Substitutions in a nanobody against an Arthrobacter DUF6966 protein

The target is a DUF6966 domain-containing protein from Arthrobacter, possibly just one domain of it. The site is a mostly helical surface, with a hydrophobic patch beside a run of charged residues.

Target: MGKLKWRVLFPWRGNSRARRRVELMTDLSQLNRLLDDCDVRHWPSWASQGLVLLESDEPRGLSHIRRAYGGMGSLNDVILSVRNGHRLAVEDEKAVNDQFRALCSLVYDHTVWLQEDLEGMRLR

Starting nanobody: EVQLVESGGGLVQTGDSLRLSCAASGSIFGVEFMAWFRQAPGKQRELVARVSKNGRTVYADFAKVRFTISRDTAKQTVYLQMSSLRPEDTAVYYCAVVGVPSFYWGQGTQVTVSS

Predicted structure:
Amino acid sequence: MGKLKWRVLFPWRGNSRARRRVELMTDLSQLNRLLDDCDVRHWPSWASQGLVLLESDEPRGLSHIRRAYGGMGSLNDVILSVRNGHRLAVEDEKAVNDQFRALCSLVYDHTVWLQEDLEGMRLR
Amino acid sequence: EVQLVESGGGLVQTGDSLRLSCAASGSIFGVEFMAWFRQAPGKQRELVARVSKNGRTVYADFAKVRFTISRDTAKQTVYLQMSSLRPEDTAVYYCAVVGVPSFYWGQGTQVTVSS
């Protein structure tokens, strides 16, 4: 049976690899825009490179994205604030950070799923 | 559907300036950013600069001082002004138009900087 037959049976619920890949790229694009709008250093360059690698060399793109997580100074440790030199209104800091963390989590989850799928594809 | 044509590359001397152009044919509605990437022999393709649809720019560290990305929205054209060129800038420079899910690449234009 395999993944393709499963996806044909439940097309409207699609857990297809293609859908996950588009979702990752969409969330990463939104994350890139958020970081850029807040004038965050380094991370918009990282996100732009990640988008291009996902398109041209997906395994390397997934590795590039994953390396940003974990450890001190990682992407998910960033706090967006005026005090940290970021461009946003003080009254928006909670909402913007909530959105930022949600996007970071979505990007991470899709990245891990796609990496695990790559490792499992040789069993098919 | 979208085709990109780069121009402006060539052989120049250390210290020279060069302006690259990239014209997009077809609709680029919905695009997130236009960008320049470069690839030197034996190296990975790397971001040089990008300009988002809101006009914000991002540069790689090596490009921040010496290169300027700009666009002409009416002509659907992006430019890279390169100054104080060095031999390590020798690469094929690729234009990209990046939107999700559509990515478009030009054929590349060679820039060679001799000492």

Numbering is sequential along each chain, without an antibody scheme. All structures here are computed, and every effect comes from comparing predicted interfaces, with nothing measured. Each design is made from the baseline, the best design so far, and judged against it.

1. V58D changes a CDR2 valine that rests against target P44 and S45. As a result, predicted affinity decreases, and the starting sequence remains the baseline. The complex cannot be modelled with confidence, so the contacts offer no explanation.

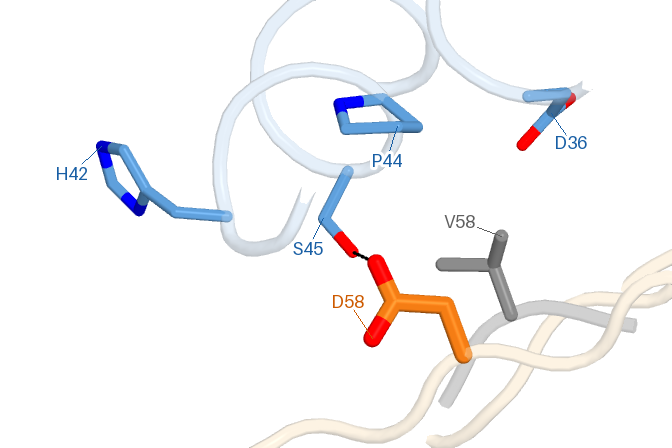
V58D near target D36, H42, P44 and S45, with the old side chain gray, the new one orange and target residues blue. In every panel, a dashed line is a polar contact in that particular model; a bond that most other predictions lack is treated as absent in the text.

2. T57I replaces a CDR2 threonine with no consistent target contact. With it engineered in, the target is predicted to find the binder a tighter partner, and T57I enters the baseline. The isoleucine makes no consistent contact either, and binder Q44 leaves target R60, so the contacts do not account for the gain.

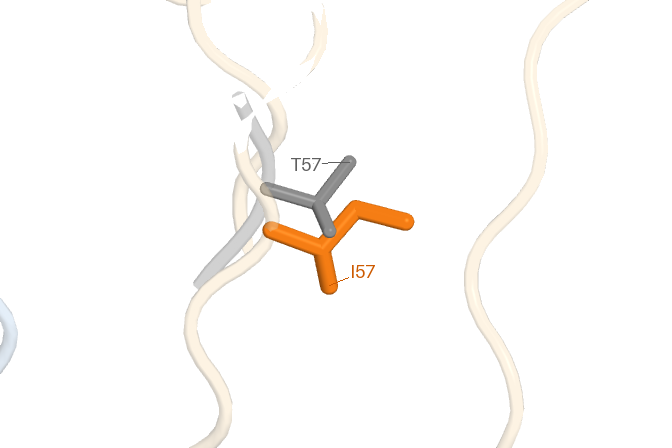
T57I, with no target residue close enough to draw.

3. N54R alters a CDR2 asparagine that only grazes target R33, D36 and D37. The binder is predicted to be neither tighter nor looser, so the baseline stands. The arginine forms a salt bridge with target D37 but sits near the positive target R87, while binder R50 and R56 lose hydrogen bonds. These effects may cancel.

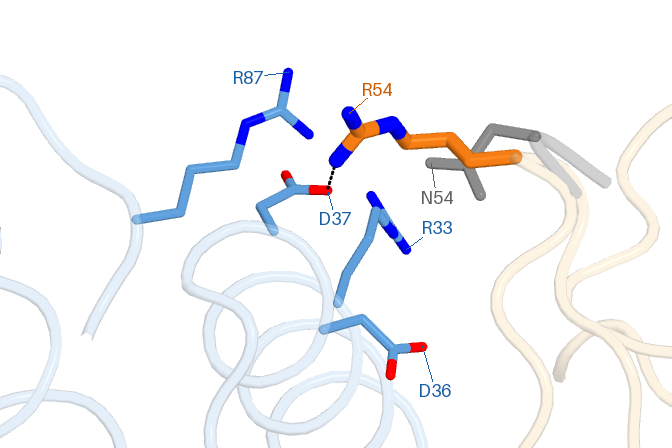
N54R with target R33, D36, D37 and R87.

4. E32D+N54R+V58D combines both of those CDR2 substitutions with a shortening of CDR1 E32, which pairs with target R33. In this variant the modelled interaction is strengthened, and all three are carried forward. Binder D32 keeps the salt bridge and lies against R33, R54 now pairs with target D39 while touching R87, and D58 sits near the like-charged target D36. No single substitution can take the credit, but V58D, unfavorable in design 1, is evidently acceptable in this company.

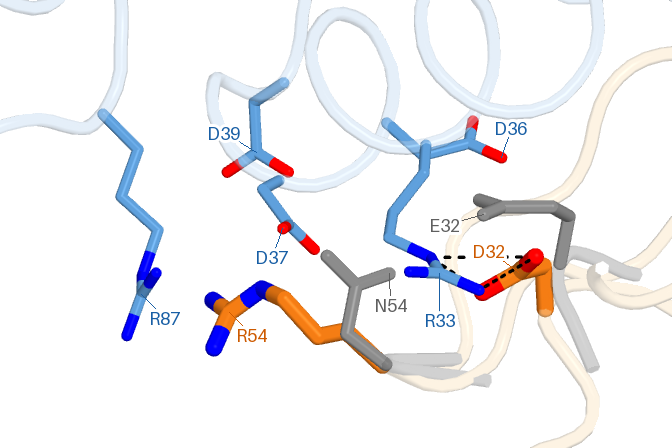
N54R and E32D with target R33, D36, D37, D39 and R87, the old binder laid onto the new pose.

5. F103G removes a CDR3 ring that covers target M25, L51 and V52. Following this, the binder is expected to bind much less tightly, and F103 stays. The glycine only brushes target L4, K5 and W6. The likely cost is an uncovered hydrophobic patch, which new hydrogen bonds from binder R50 do not make up for.

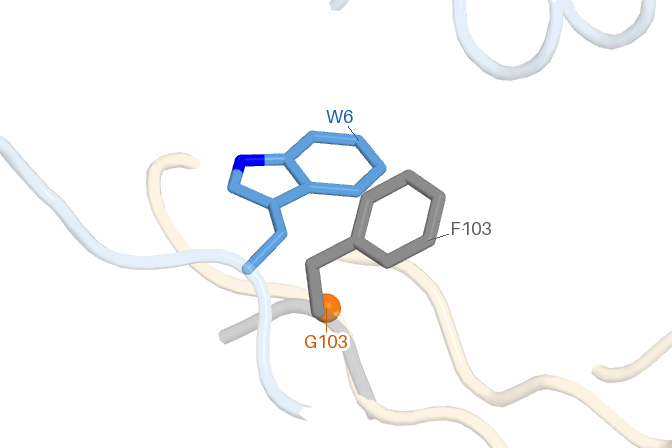
F103G with target W6, the old binder laid onto the new pose.

6. R54Y replaces the arginine paired with target D39 and touching R87. Computed affinity decreases as a result, so R54 is kept. The tyrosine lies against target D36 and D37 and hydrogen bonds to D37, but the salt bridge goes, as does binder R56's contact with D39. In this pose, reaching D39 seems worth more than those new contacts.

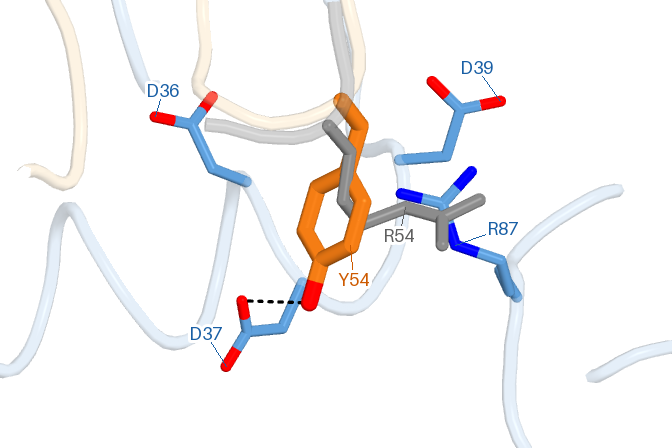
R54Y with target D36, D37, D39 and R87.

7. G30L+R56K+V100T touches all three CDRs: binder G30 skims target R33, R56 lies on target D39 near R41, and V100 meets target S29. The target is predicted to find this a much looser partner, and none is kept. Binder L30 finds no lasting contact, K56 stays on D39 and hydrogen bonds to the target V40 backbone, and T100 still meets S29. Such modest contact changes neither explain the drop nor identify its source.

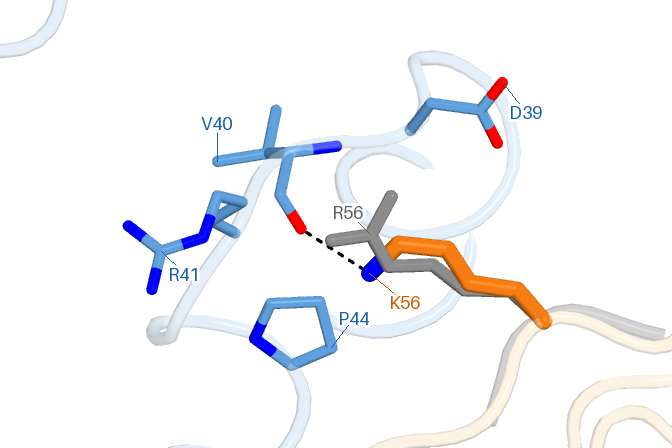
R56K with target D39, V40, R41 and P44.

8. F33N+F103L replaces two aromatics, CDR1 F33 against target S48 and F103 on the hydrophobic patch. The pair likely makes a far looser binder, leaving the baseline unchanged. Binder N33 touches target D36 instead, L103 keeps target L51 and V52 but trades M25 for E55, and R50 loses its hydrogen bond to target S48. Smaller side chains may fill the interface less well, though either substitution could be responsible.

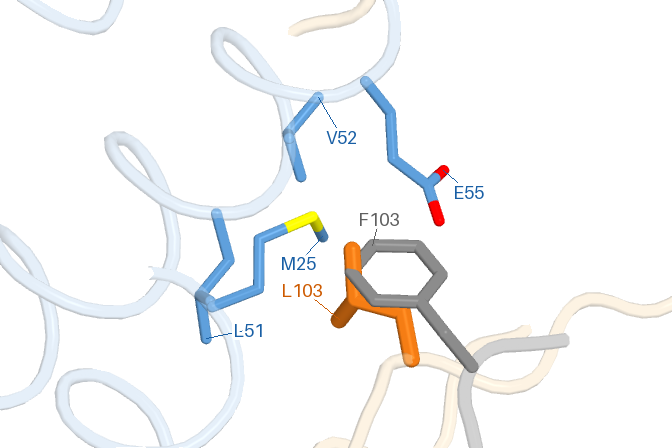
F103L with target M25, L51, V52 and E55.

9. R50H+S52G changes two CDR2 residues at target D36: R50 forms a salt bridge with it, also contacting target P44 and S48, and S52 rests against it. The modelled interaction is greatly weakened, and both are discarded. Binder H50 keeps P44 and the hydrogen bond to S48 but loses the salt bridge, while G52 hardly reaches D36. Leaving that aspartate without its partners is a plausible cause, though the two effects cannot be separated.

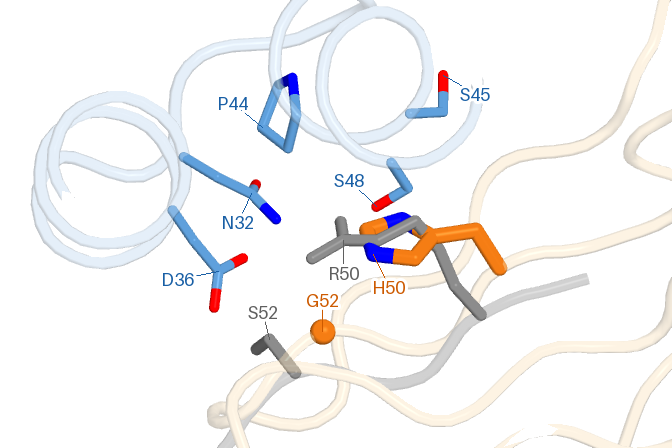
R50H and S52G with target N32, D36, P44, S45 and S48.

10. R56N+V100G replaces the arginine on target D39, close to the like-charged target R41, and the valine on target S29. The binder is now expected to bind more tightly, and both join the baseline. Binder N56 hydrogen bonds to D39, while G100 makes only glancing contact. Target R41 gains a salt bridge with binder D58 and a hydrogen bond with the I57 backbone. Removing a positive charge may let CDR2 settle against R41, but the glycine could contribute too.

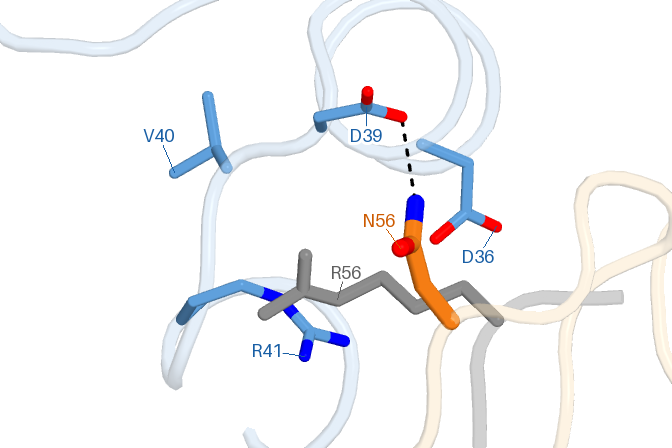
R56N with target D36, D39, V40 and R41.

11. V98F enlarges a CDR3 residue that has no regular contact with the target. As a result, predicted affinity increases, and F98 is carried forward. The ring reaches target S29 and L51, while binder P101 comes off S29. It probably fills space at the edge of the hydrophobic patch that valine cannot span.

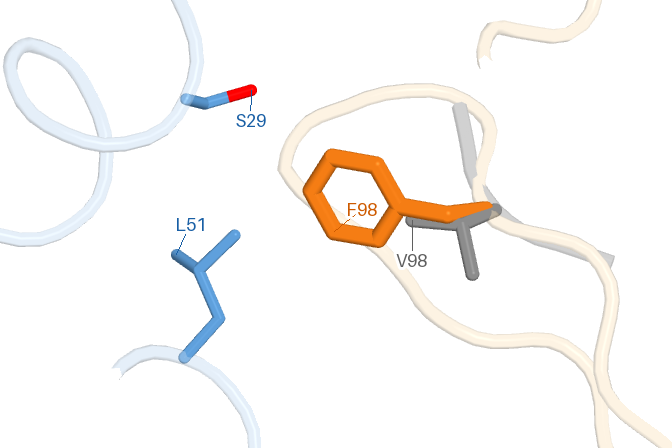
V98F with target S29 and L51.

12. D32Y replaces the aspartate paired with target R33. The target is predicted to find this a much looser partner, so D32 stays. The tyrosine lies against R33 without a salt bridge, binder F33 and R50 lose target S48, and S52 loses target D36. Both the missing charge and the added bulk probably matter.

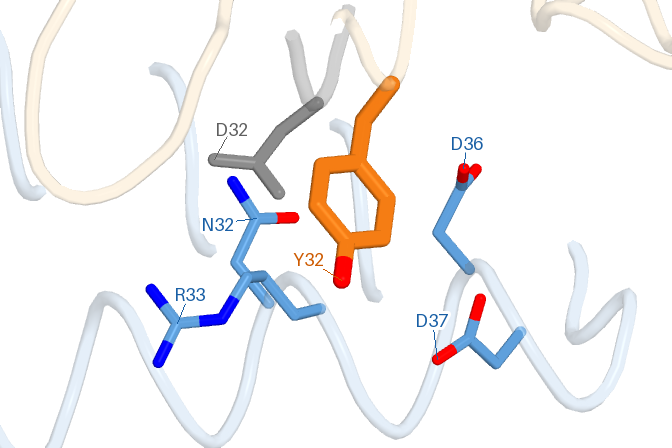
D32Y with target N32, R33, D36 and D37.

13. N56R+D58P alters the asparagine bonded to target D39 and the aspartate that holds target R41 and the H42 backbone. This likely makes the binder far looser, and neither is adopted. No reliable complex emerges, so any reason is tentative: the pair restores a positive charge near R41 and removes its acidic partner, and proline may distort the binder's backbone.

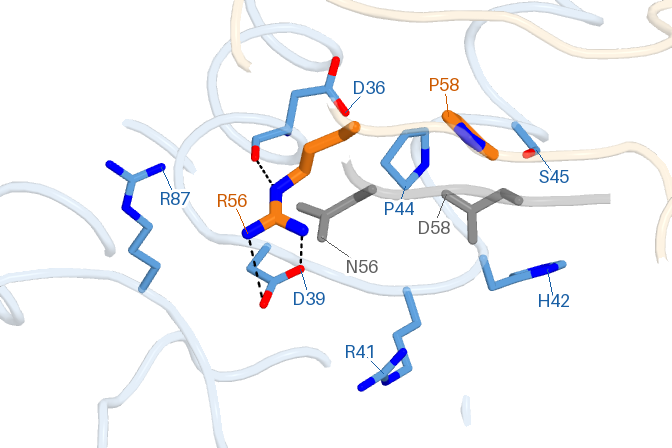
N56R and D58P with target D36, D39, R41, H42, P44, S45 and R87.

14. F98I swaps the ring on target S29 and L51 for a branched side chain. The computed interaction is greatly weakened, and F98 is retained. Like the earlier valine, isoleucine makes no sustained contact, which suggests that hydrophobicity is not enough without reach.

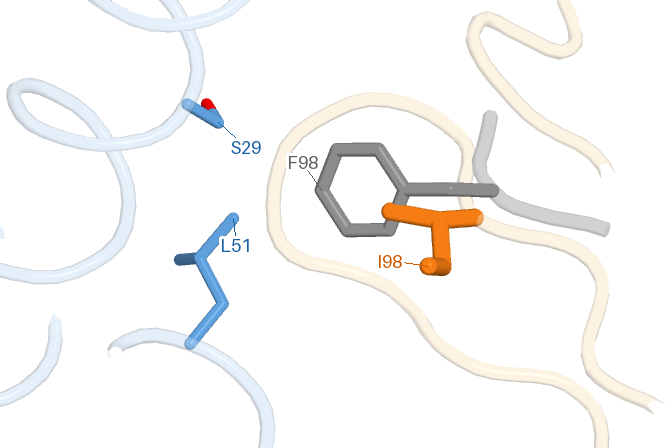
F98I with target S29 and L51.

15. S52T adds a methyl group to the serine against target D36. Following this, the binder is expected to bind less tightly, so serine stays. Threonine still touches D36, but binder R54 loses target D37 and D58 loses the target H42 backbone. Even a little extra bulk may shift the loop.

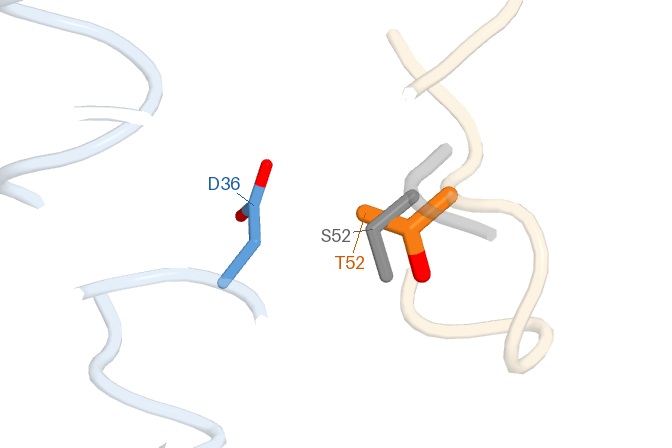
S52T with target D36.

16. D32Q+G100W+F103M changes the partner of target R33, the glycine skimming target S29 and R33, and the ring on target L51 and V52. Predicted affinity decreases, and the baseline stands. Binder W100 contacts target M25, T26 and S29, hydrogen bonding to T26, and M103 meets target M25, L51 and E55. However, Q32 touches R33 with no salt bridge, and binder residues 45 and 103 both lose target V52. Those losses may outweigh the additions, and tryptophan's own effect is unknown.

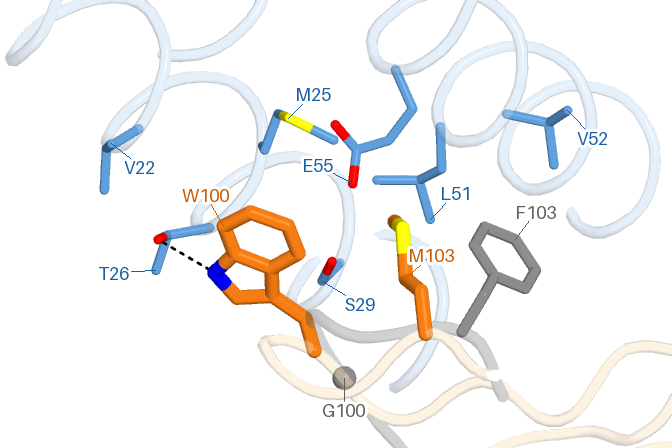
F103M and G100W with target V22, M25, T26, S29, L51, V52 and E55.

17. S52R puts a long, positive side chain in place of the serine on target D36. The target is predicted to find the binder a far looser partner, and the substitution is dropped. The arginine forms a salt bridge with D36, hydrogen bonds to the target D36 and V40 backbone, and touches target P44. Yet binder I57 and D58 lose their bonds to target R41, and R54 loses target D37. As with threonine, a larger residue appears to cost its neighbors their contacts.

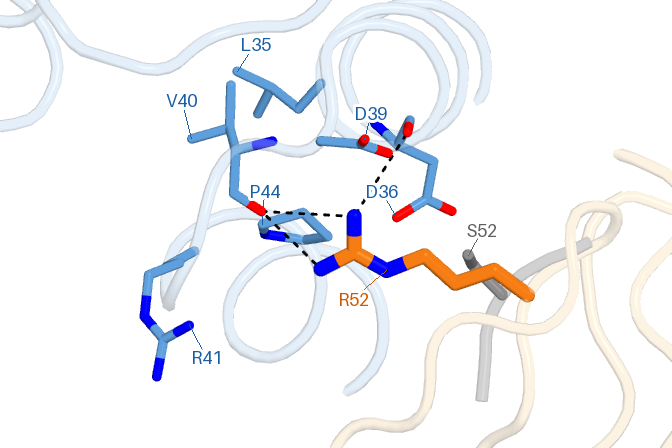
S52R with target L35, D36, D39, V40, R41 and P44.

18. D58Y+F98L replaces the aspartate holding target R41 and H42 and the ring on target S29 and L51. Together they likely make a much looser binder, and neither is kept. Binder Y58 just skims target S45, L98 keeps only L51, and framework R45 loses target Q49 and V52. Weakening both ends of the interface may explain the drop, but the shares are unclear.

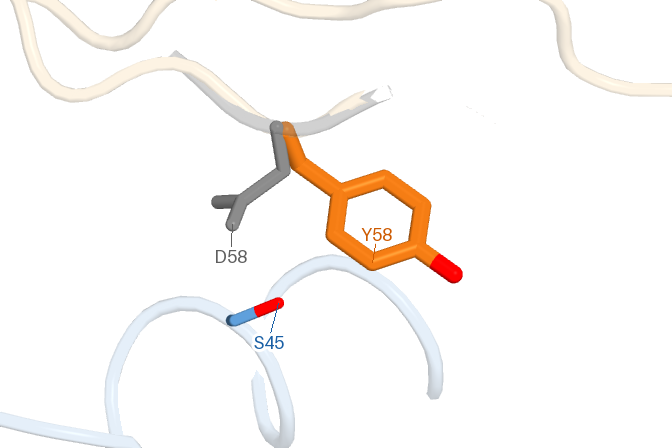
D58Y with target S45, the old binder laid onto the new pose.

The best overall is design 11, carrying E32D+N54R+R56N+T57I+V58D+V98F+V100G. Its interface is modelled with confidence, and it is predicted to bind far more tightly than the starting nanobody.

Final sequence: EVQLVESGGGLVQTGDSLRLSCAASGSIFGVDFMAWFRQAPGKQRELVARVSKRGNIDYADFAKVRFTISRDTAKQTVYLQMSSLRPEDTAVYYCAVFGGPSFYWGQGTQVTVSS

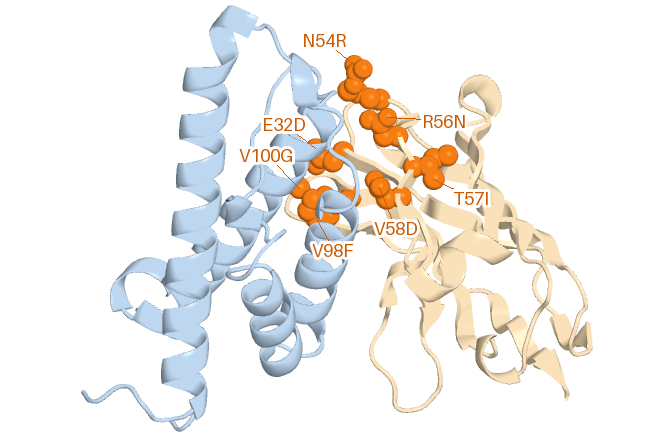
The final complex, with the target pale blue, the binder pale orange and side chains that differ from the start as orange spheres.

On the hydrophobic side, the predictions favor phenylalanine at binder positions 98 and 103, covering target S29, L51 and V52. Framework F37, R45, L47 and W105 also meet the target at S45, Q49 and V52, though they are untested.

On the charged side, they favor an acid at binder 32 for target R33, arginine at 54 for target D39, and a small serine at 52 against target D36. Binder R50 on target D36, F33 on target S48, N56 on target D39 and D58 on target R41 belong to the favored arrangement, as does G100, but their support comes from combined substitutions, and D58 depends on context. Binder I57 helps for reasons that remain unclear.

The predictions argue against shrinking the CDR3 aromatics, enlarging position 52, removing the charge at 32, and adding contacts that cost CDR2 its hold on target D39 and R41.